# Mutating a nanobody against a LOG family protein

The surface covered by this nanobody belonged to a LOG family protein from Staphylococcaceae. It spanned helices, a short stretch of strand and neighbouring loops, mixing charged side chains with aliphatic and aromatic ones.

Target sequence: MELGQACIALPGGPGTLEEITEVISWTGVGKNDSPCIFYNINSYYHPMENMYDDMVKNGFLTITDREKTLFSNSLDSIEEFISNYEKPVVRSYK

Starting nanobody: QVQLQESGGGLVQAGGSLRLSCAASGNIELIYSLGWYRQAPGKEREFVAAITRRGYTDYADSVKGRFTISRDNAKNTVYLQMNSLKPEDTAVYYCASVFTGYWGQGTQVTVSS

Backbone model:
Amino acid sequence: MELGQACIALPGGPGTLEEITEVISWTGVGKNDSPCIFYNINSYYHPMENMYDDMVKNGFLTITDREKTLFSNSLDSIEEFISNYEKPVVRSYK
Amino acid sequence: QVQLQESGGGLVQAGGSLRLSCAASGNIELIYSLGWYRQAPGKEREFVAAITRRGYTDYADSVKGRFTISRDNAKNTVYLQMNSLKPEDTAVYYCASVFTGYWGQGTQVTVSS
Repeated sequence: MELGQACIALPGGPGTLEEITEVISWTGVGKNDSPCIFYNINSYYHPMENMYDDMVKNGFLTITDREKTLFSNSLDSIEEFISNYEKPVVRSYK
Repeated sequence: QVQLQESGGGLVQAGGSLRLSCAASGNIELIYSLGWYRQAPGKEREFVAAITRRGYTDYADSVKGRFTISRDNAKNTVYLQMNSLKPEDTAVYYCASVFTGYWGQGTQVTVSS
């Protein structure tokens, strides 16, 4: 998978969640290297953010894989996140 | 942009303690976790410890039981308490959010025998 692609979930229903959750899941097995973003307008995705953070707490998601997903309502922050992801990230920790 | 500023490095005798600080500023919503990495002369940079926004921690085996990472969310600052220091802990210590590519300038820790 080429760098520079991004998966962005706009506020939506179960189909939207299925789509982005699948992409995030592929990241965990090394089949997706794209950043994933929940566009968190009006805190719509706050429950999902809590769930993913709880996955890390409980050992179901690594810190490294969690870092590839951003929850933000700021288009500027989203752009910065994607742009930094597109720069060579030369280090893998754990 | 995010800025990371390390402090607290120095010279200490073996068996001593130091506390490193990493202050984060700028667009901190981009930072899910902050970690400490170290690089001794002639060696590759290695992971030391990390802490998440929610306070979940992880440590390299070589420092477990001696180092403690903690976070003050009100100050956007992460601390590394280093106890029982050994000469092999001598390195430049970097604070980083590695996936997003933000690194501090590094702070030198020298442990004399």

Residues are numbered sequentially along each chain, not by an antibody scheme. Every structure and outcome here was computed, and none was confirmed by experiment. Each round mutated the parent sequence, meaning the best design so far, and was judged against it.

## Round 1: p.Tyr32Phe, p.Thr52Asp and p.Tyr102Gln

The predicted effect on binding was a probable impairment. The mutations removed a hydroxyl from CDR1, added a charge to CDR2 and took a ring from CDR3. Neither the starting design nor the variant could be placed reliably on the target, so contacts offered no explanation.

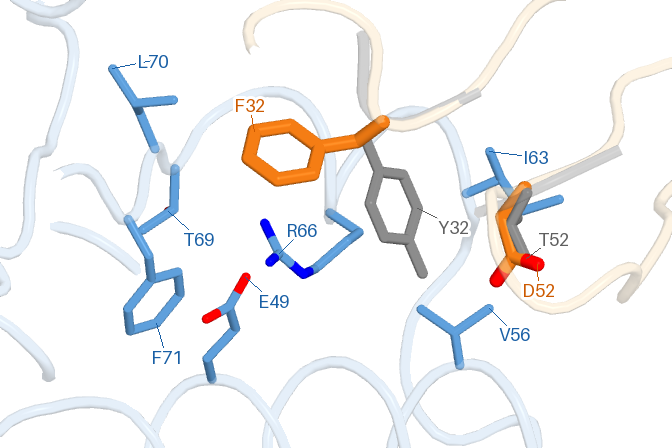
The p.Tyr32Phe and p.Thr52Asp sites with target Val56, Ile63 and Arg66, showing old side chains in gray, new ones in orange and target residues in blue. Each close-up shows one of several predicted models, with close polar atoms joined by dashes; a bond that most other predictions lack is treated as absent in the text.

## Round 2: p.Tyr32Asp and p.Thr100His

This variant seemed, in the model, to bind less strongly than the parent sequence. It exchanged a CDR1 ring for a short acid and enlarged a CDR3 side chain, but its placement was again too uncertain to interpret.

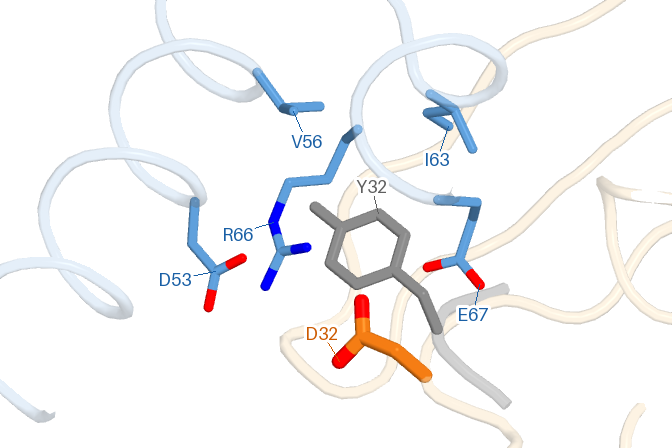
The p.Tyr32Asp site with target Asp53, Arg66 and Glu67.

## Round 3: p.Tyr56Asp and p.Tyr59His

Given these CDR2 mutations, the variant was expected to roughly equal the parent sequence in binding. Binder Asp56 lay against target Lys57, a reasonable neighbour for an acid, while binder His59 found no consistent partner. Neither mutation was kept.

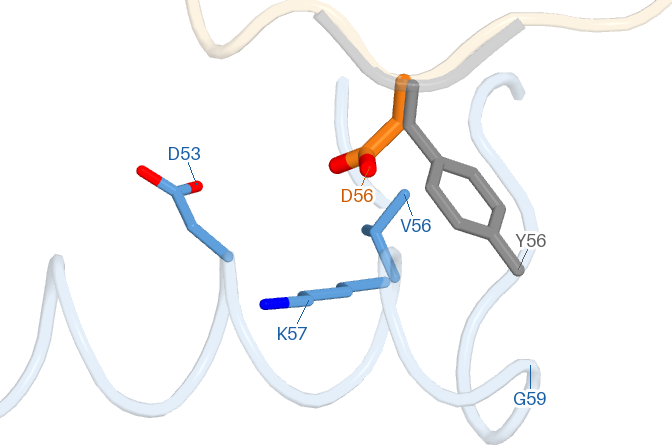
The p.Tyr56Asp site with target Val56 and Lys57.

## Round 4: p.Val98Arg and p.Tyr102Gln

The prediction for this CDR3 pair was a probable improvement, and it became the parent sequence. The nanobody now had a credible placement, with its Arg98 brushing target Thr64, Val89 and Arg91 through Tyr93. Binder Gln102 made no lasting contact. Such light contacts hardly explained the gain, which may have come from a change in loop shape.

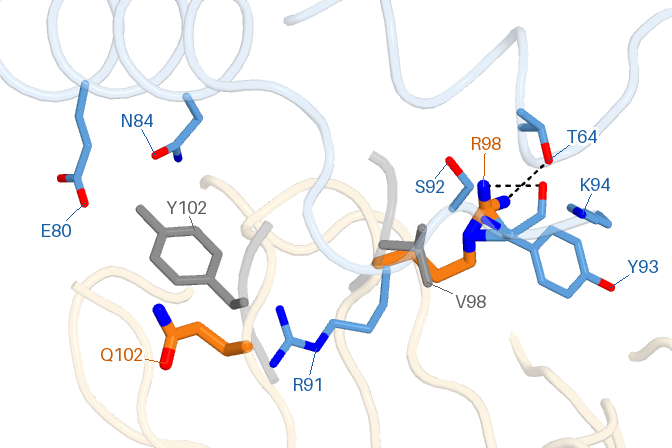
The p.Val98Arg and p.Tyr102Gln sites with target Thr64, Glu80 and Arg91.

## Round 5: p.Leu30Ser and p.Arg98Ser

Modelled binding seemed far weaker than for the parent sequence, and no dependable placement survived. In CDR1, binder Leu30 had rested on target Ser77, Glu80 and Phe81. A small polar serine would probably cover that patch poorly, although the loss of binder Arg98 could also have mattered.

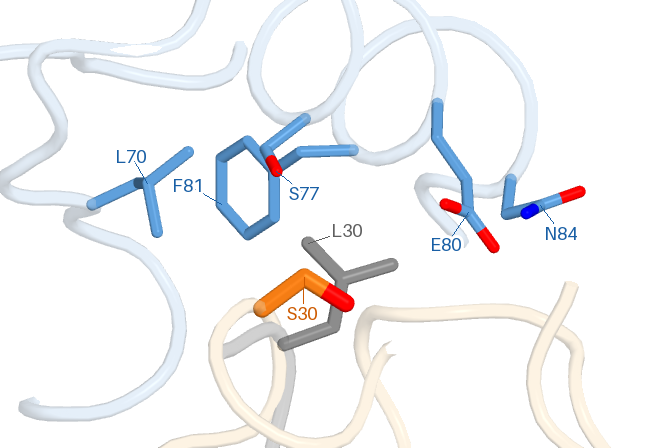
The p.Leu30Ser site with target Ser77, Glu80 and Phe81.

## Round 6: p.Asn27Leu, p.Tyr56Thr and p.Arg98Val

With these mutations, binding was expected to fall short of the parent sequence. In CDR1, binder Asn27 had hydrogen-bonded to target Ser77 and Glu80, which leucine could only graze. Binder Thr56 loosened the contact with target Lys57. New packing by binder Val98 on target Val90 through Ser92, and by binder Glu29 on target Ser77, apparently failed to compensate.

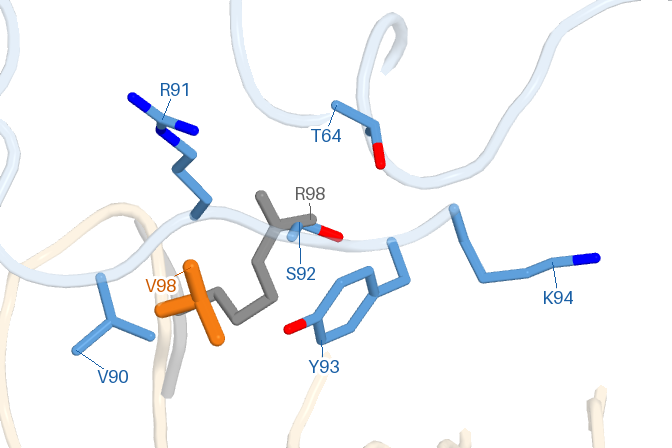
The p.Arg98Val site with target Val90, Arg91 and Ser92.

## Round 7: p.Asn27Pro and p.Arg98Leu

The computed verdict was a probable large impairment, with no trustworthy binding arrangement. Proline could not supply the side-chain hydrogen bonds of binder Asn27 and may have distorted CDR1. Its effect could not be separated from that of removing the CDR3 arginine.

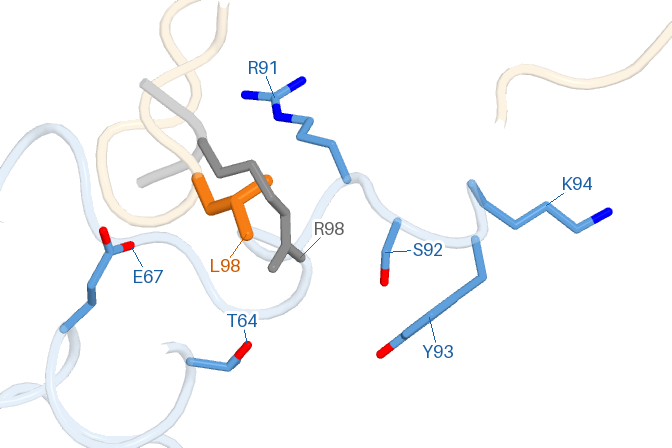
The p.Arg98Leu site with target Thr64, Arg91 and Tyr93.

## Round 8: p.Leu30Asn, p.Arg53Tyr and p.Asp58Trp

The variant appeared to bind less strongly in the prediction, and its position became uncertain. It put a polar group where binder Leu30 had met target Phe81 and removed the charge behind the CDR2 salt bridge from binder Arg53 to target Glu49. It also added bulk where binder Asp58 had skimmed target Ile63. Any of these could have contributed.

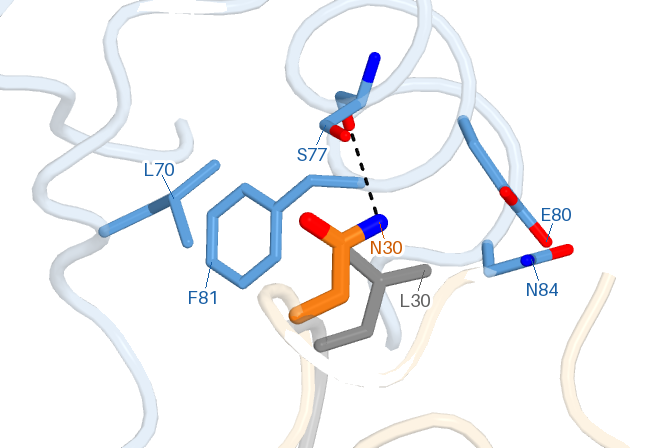
The p.Leu30Asn site with target Leu70, Ser77 and Phe81.

## Round 9: p.Asn27Trp, p.Tyr32Arg and p.Arg53Lys

Given this trio, binding was expected to fall far below the parent sequence. No reliable complex emerged. Binder Tyr32 had hydrogen-bonded to target Asp53 and packed on Asp53, Arg66 and Glu67, where an arginine might have been repelled by Arg66. The hydrogen-bonding amide at binder position 27 was also gone, whereas lysine at 53 at least preserved the charge.

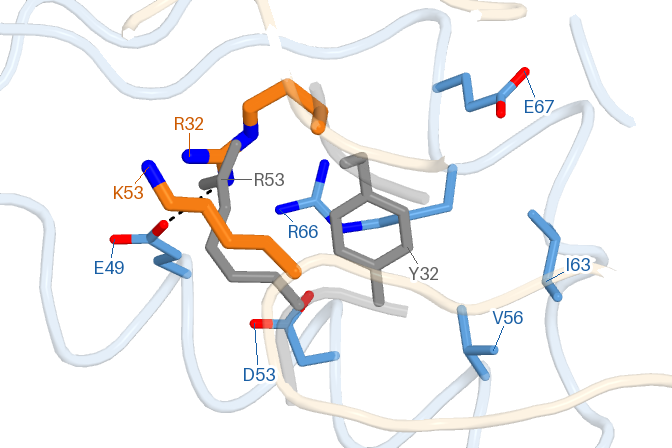
The p.Tyr32Arg and p.Arg53Lys sites with target Glu49, Asp53 and Arg66.

## Round 10: p.Ile31Leu, p.Tyr56Ser and p.Phe99Gln

The predicted result was a probable wash, leaving the parent sequence unchanged. In CDR3, binder Phe99 had packed on target Glu67, Lys68, Phe81 and Tyr85. Glutamine kept only Glu67 and Phe81 but added a hydrogen bond to the Glu67 backbone, perhaps an even trade. Binder Ser56 touched the target lightly, and position 31 stayed out of steady contact.

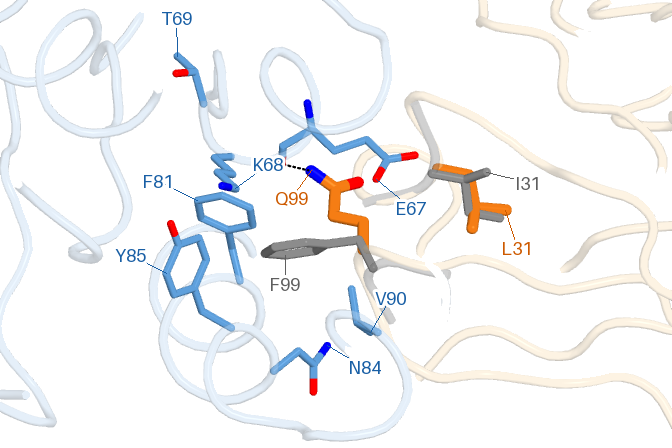
The p.Phe99Gln and p.Ile31Leu sites with target Glu67, Phe81 and Tyr85.

## Round 11: p.Thr52Val, p.Arg53Ile and p.Thr100Ala

Computed binding looked weaker than that of the parent sequence, without a convincing placement. Binder Thr52 had packed on target Ile63, and binder Thr100 had no regular partner. Losing the salt bridge to target Glu49, which isoleucine cannot form, was a plausible but unisolated cause.

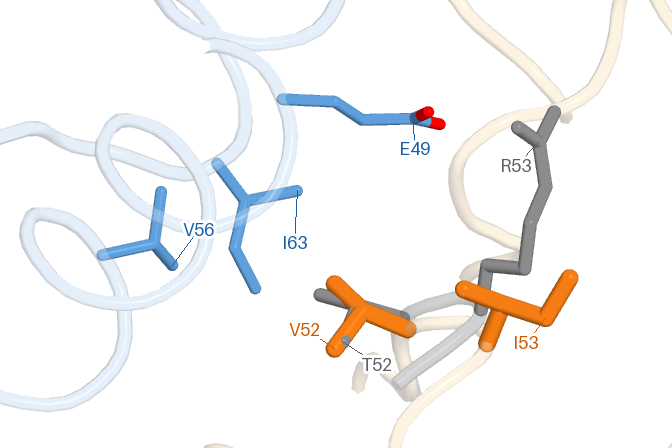
The p.Thr52Val and p.Arg53Ile sites with target Glu49 and Ile63.

## Round 12: p.Asp58Asn, p.Arg98Lys and p.Phe99Leu

This combination was expected to trail the parent sequence in binding. Binder Leu99 kept target Glu67 and Tyr85 but missed Lys68 and Phe81, while binder Asn58 and Lys98 lost their predecessors' faint contacts. Gains elsewhere, including a salt bridge from binder Arg54 to target Asp54, apparently did not offset the thinner CDR3 packing.

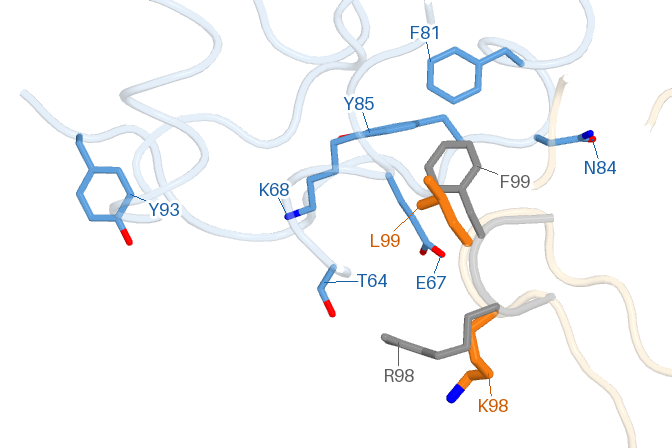
The p.Phe99Leu and p.Arg98Lys sites with target Glu67, Lys68 and Tyr85.

## Round 13: p.Thr52Ser, p.Phe99Trp and p.Gln102Tyr

The model indicated a probable improvement, and all three mutations were carried forward. The nanobody shifted on the target. Its Trp99 spread across target Asp33, Thr64, Glu67, Lys68, Tyr85 and Pro88, with hydrogen bonds that included a backbone-to-backbone link to Glu86. The restored binder Tyr102 hydrogen-bonded to target Glu80 and packed on Asn84, while binder Ser52 retained target Ile63. The broader CDR3 contact plausibly outweighed the hydrogen bonds lost by binder Asn27 and Tyr32.

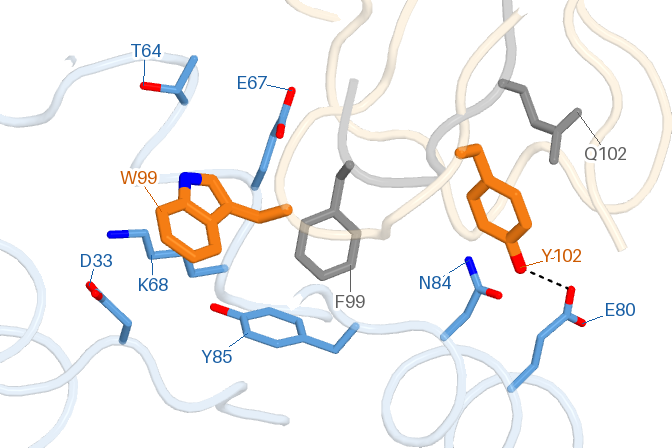
The p.Phe99Trp and p.Gln102Tyr sites with target Glu67, Glu80 and Tyr85.

## Round 14: p.Leu30Ile, p.Trp99Leu and p.Thr100Leu

This variant seemed to bind more strongly in the model and became the parent sequence. Binder Leu99 covered less than tryptophan but reached target Phe81 and kept the backbone bond to Glu86. Binder Leu100 packed on target Phe81 and Asn84, and binder Ile30 also met Phe81, so three aliphatic side chains shared one aromatic ring. Binder Asn27 and Tyr32 regained their hydrogen bonds to target Glu80 and Asp53, respectively. Since Leu99 had also appeared in the losing variant of round 12, its value probably depended on its neighbours.

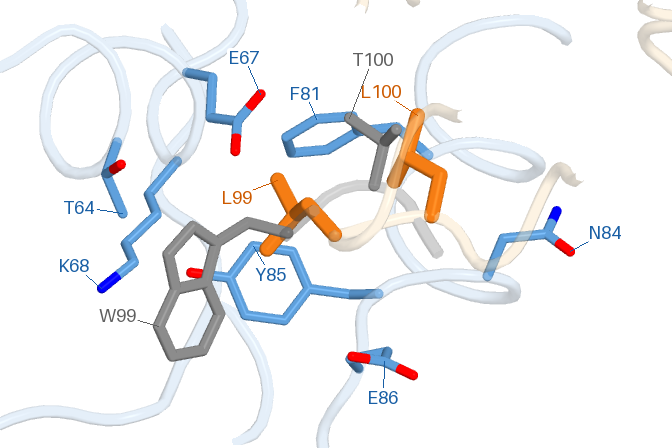
The p.Trp99Leu and p.Thr100Leu sites with target Phe81, Asn84 and Glu86.

## Round 15: p.Ile30Leu, p.Arg98Val and p.Leu99Phe

Given these reversions, binding was expected to fall far short of the parent sequence. Binder Phe99 lacked both the packing on target Phe81 and the backbone bond to Glu86, a possible cause. Binder Leu30 kept its patch and added target Leu70. Neither residue at binder position 98 touched the target steadily, so any effect there was presumably indirect.

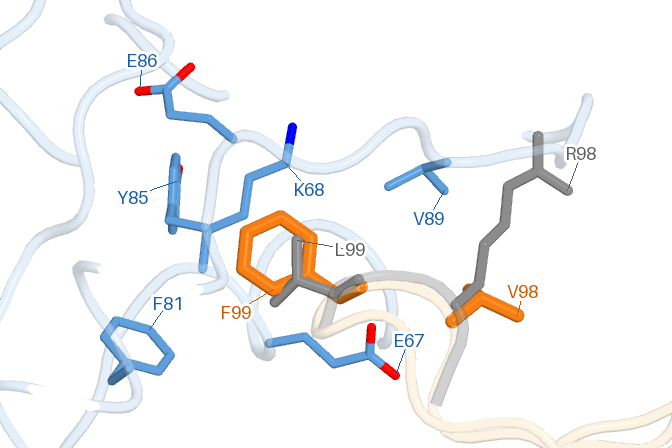
The p.Leu99Phe and p.Arg98Val sites with target Phe81, Tyr85 and Glu86.

## Round 16: p.Tyr32Leu, p.Arg98Thr and p.Leu99His

The predicted effect was a probable large impairment. Binder His99 likewise lost target Phe81 and the Glu86 backbone bond. Binder Leu32 packed on target Glu67 and Leu70 but gave up Asp53, Ile63 and Arg66, and binder Thr98 made only glancing contacts. Weakening two loops together may explain the size of the drop.

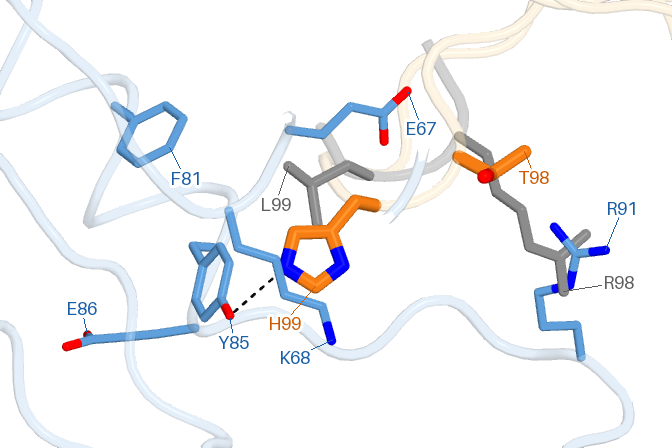
The p.Leu99His and p.Arg98Thr sites with target Glu67, Phe81 and Glu86.

## Round 17: p.Ser33Ala, p.Gly55Ser and p.Tyr56Asp

Modelled binding appeared stronger than for the parent sequence, and these mutations were kept. The contacts did not explain why. In CDR1, binder Ala33 lost serine's hydrogen bond to target Glu67, and binder Tyr32 lost target Asp53. Binder Asp56 kept target Val56 but not Lys57, while binder Ser55 had no steady partner.

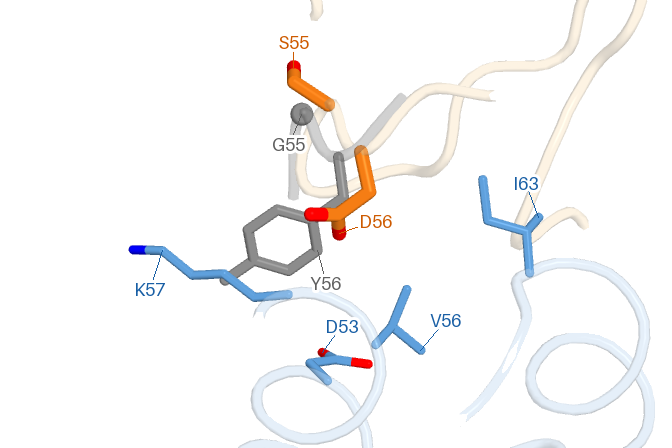
The p.Tyr56Asp and p.Gly55Ser sites with target Asp53, Val56 and Lys57.

## The resulting design

The round 17 variant was the best overall. It was predicted to bind far better than the start, with moderate confidence in its interface.

Final nanobody: QVQLQESGGGLVQAGGSLRLSCAASGNIEIIYALGWYRQAPGKEREFVAAISRRSDTDYADSVKGRFTISRDNAKNTVYLQMNSLKPEDTAVYYCASRLLGYWGQGTQVTVSS

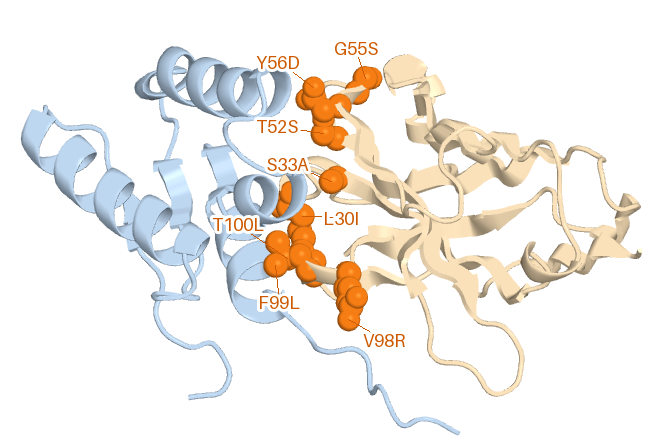
The whole final complex, with the target in pale blue, the binder in pale orange and side chains differing from the start as orange spheres.

## What this target wants from a binder

The predictions favored aliphatic side chains around target Phe81, supplied by binder Ile30, Leu99 and Leu100, together with a backbone bond from position 99 to target Glu86. Polar partners bordered this patch: binder Asn27 bonded to target Ser77 and Glu80, Glu29 to target Ser72 and Ser77, and Tyr102 to target Glu80 and Asn84. Binder Tyr32 lay on target Arg66 and Glu67, while small Ser52 and Asp56 met target Ile63 and Val56. Salt bridges joined binder Arg54 to target Asp53 and framework Glu44 to target Arg91, though neither binder position was varied.

The predictions disfavored variants with a polar residue at binder position 30, with Phe or His replacing Leu99, or with any replacement of Asn27, Tyr32, Arg53 or Arg98, even though those two arginines made no steady contact in the final model. Because mutations always came in groups, these preferences remained inferences about individual positions.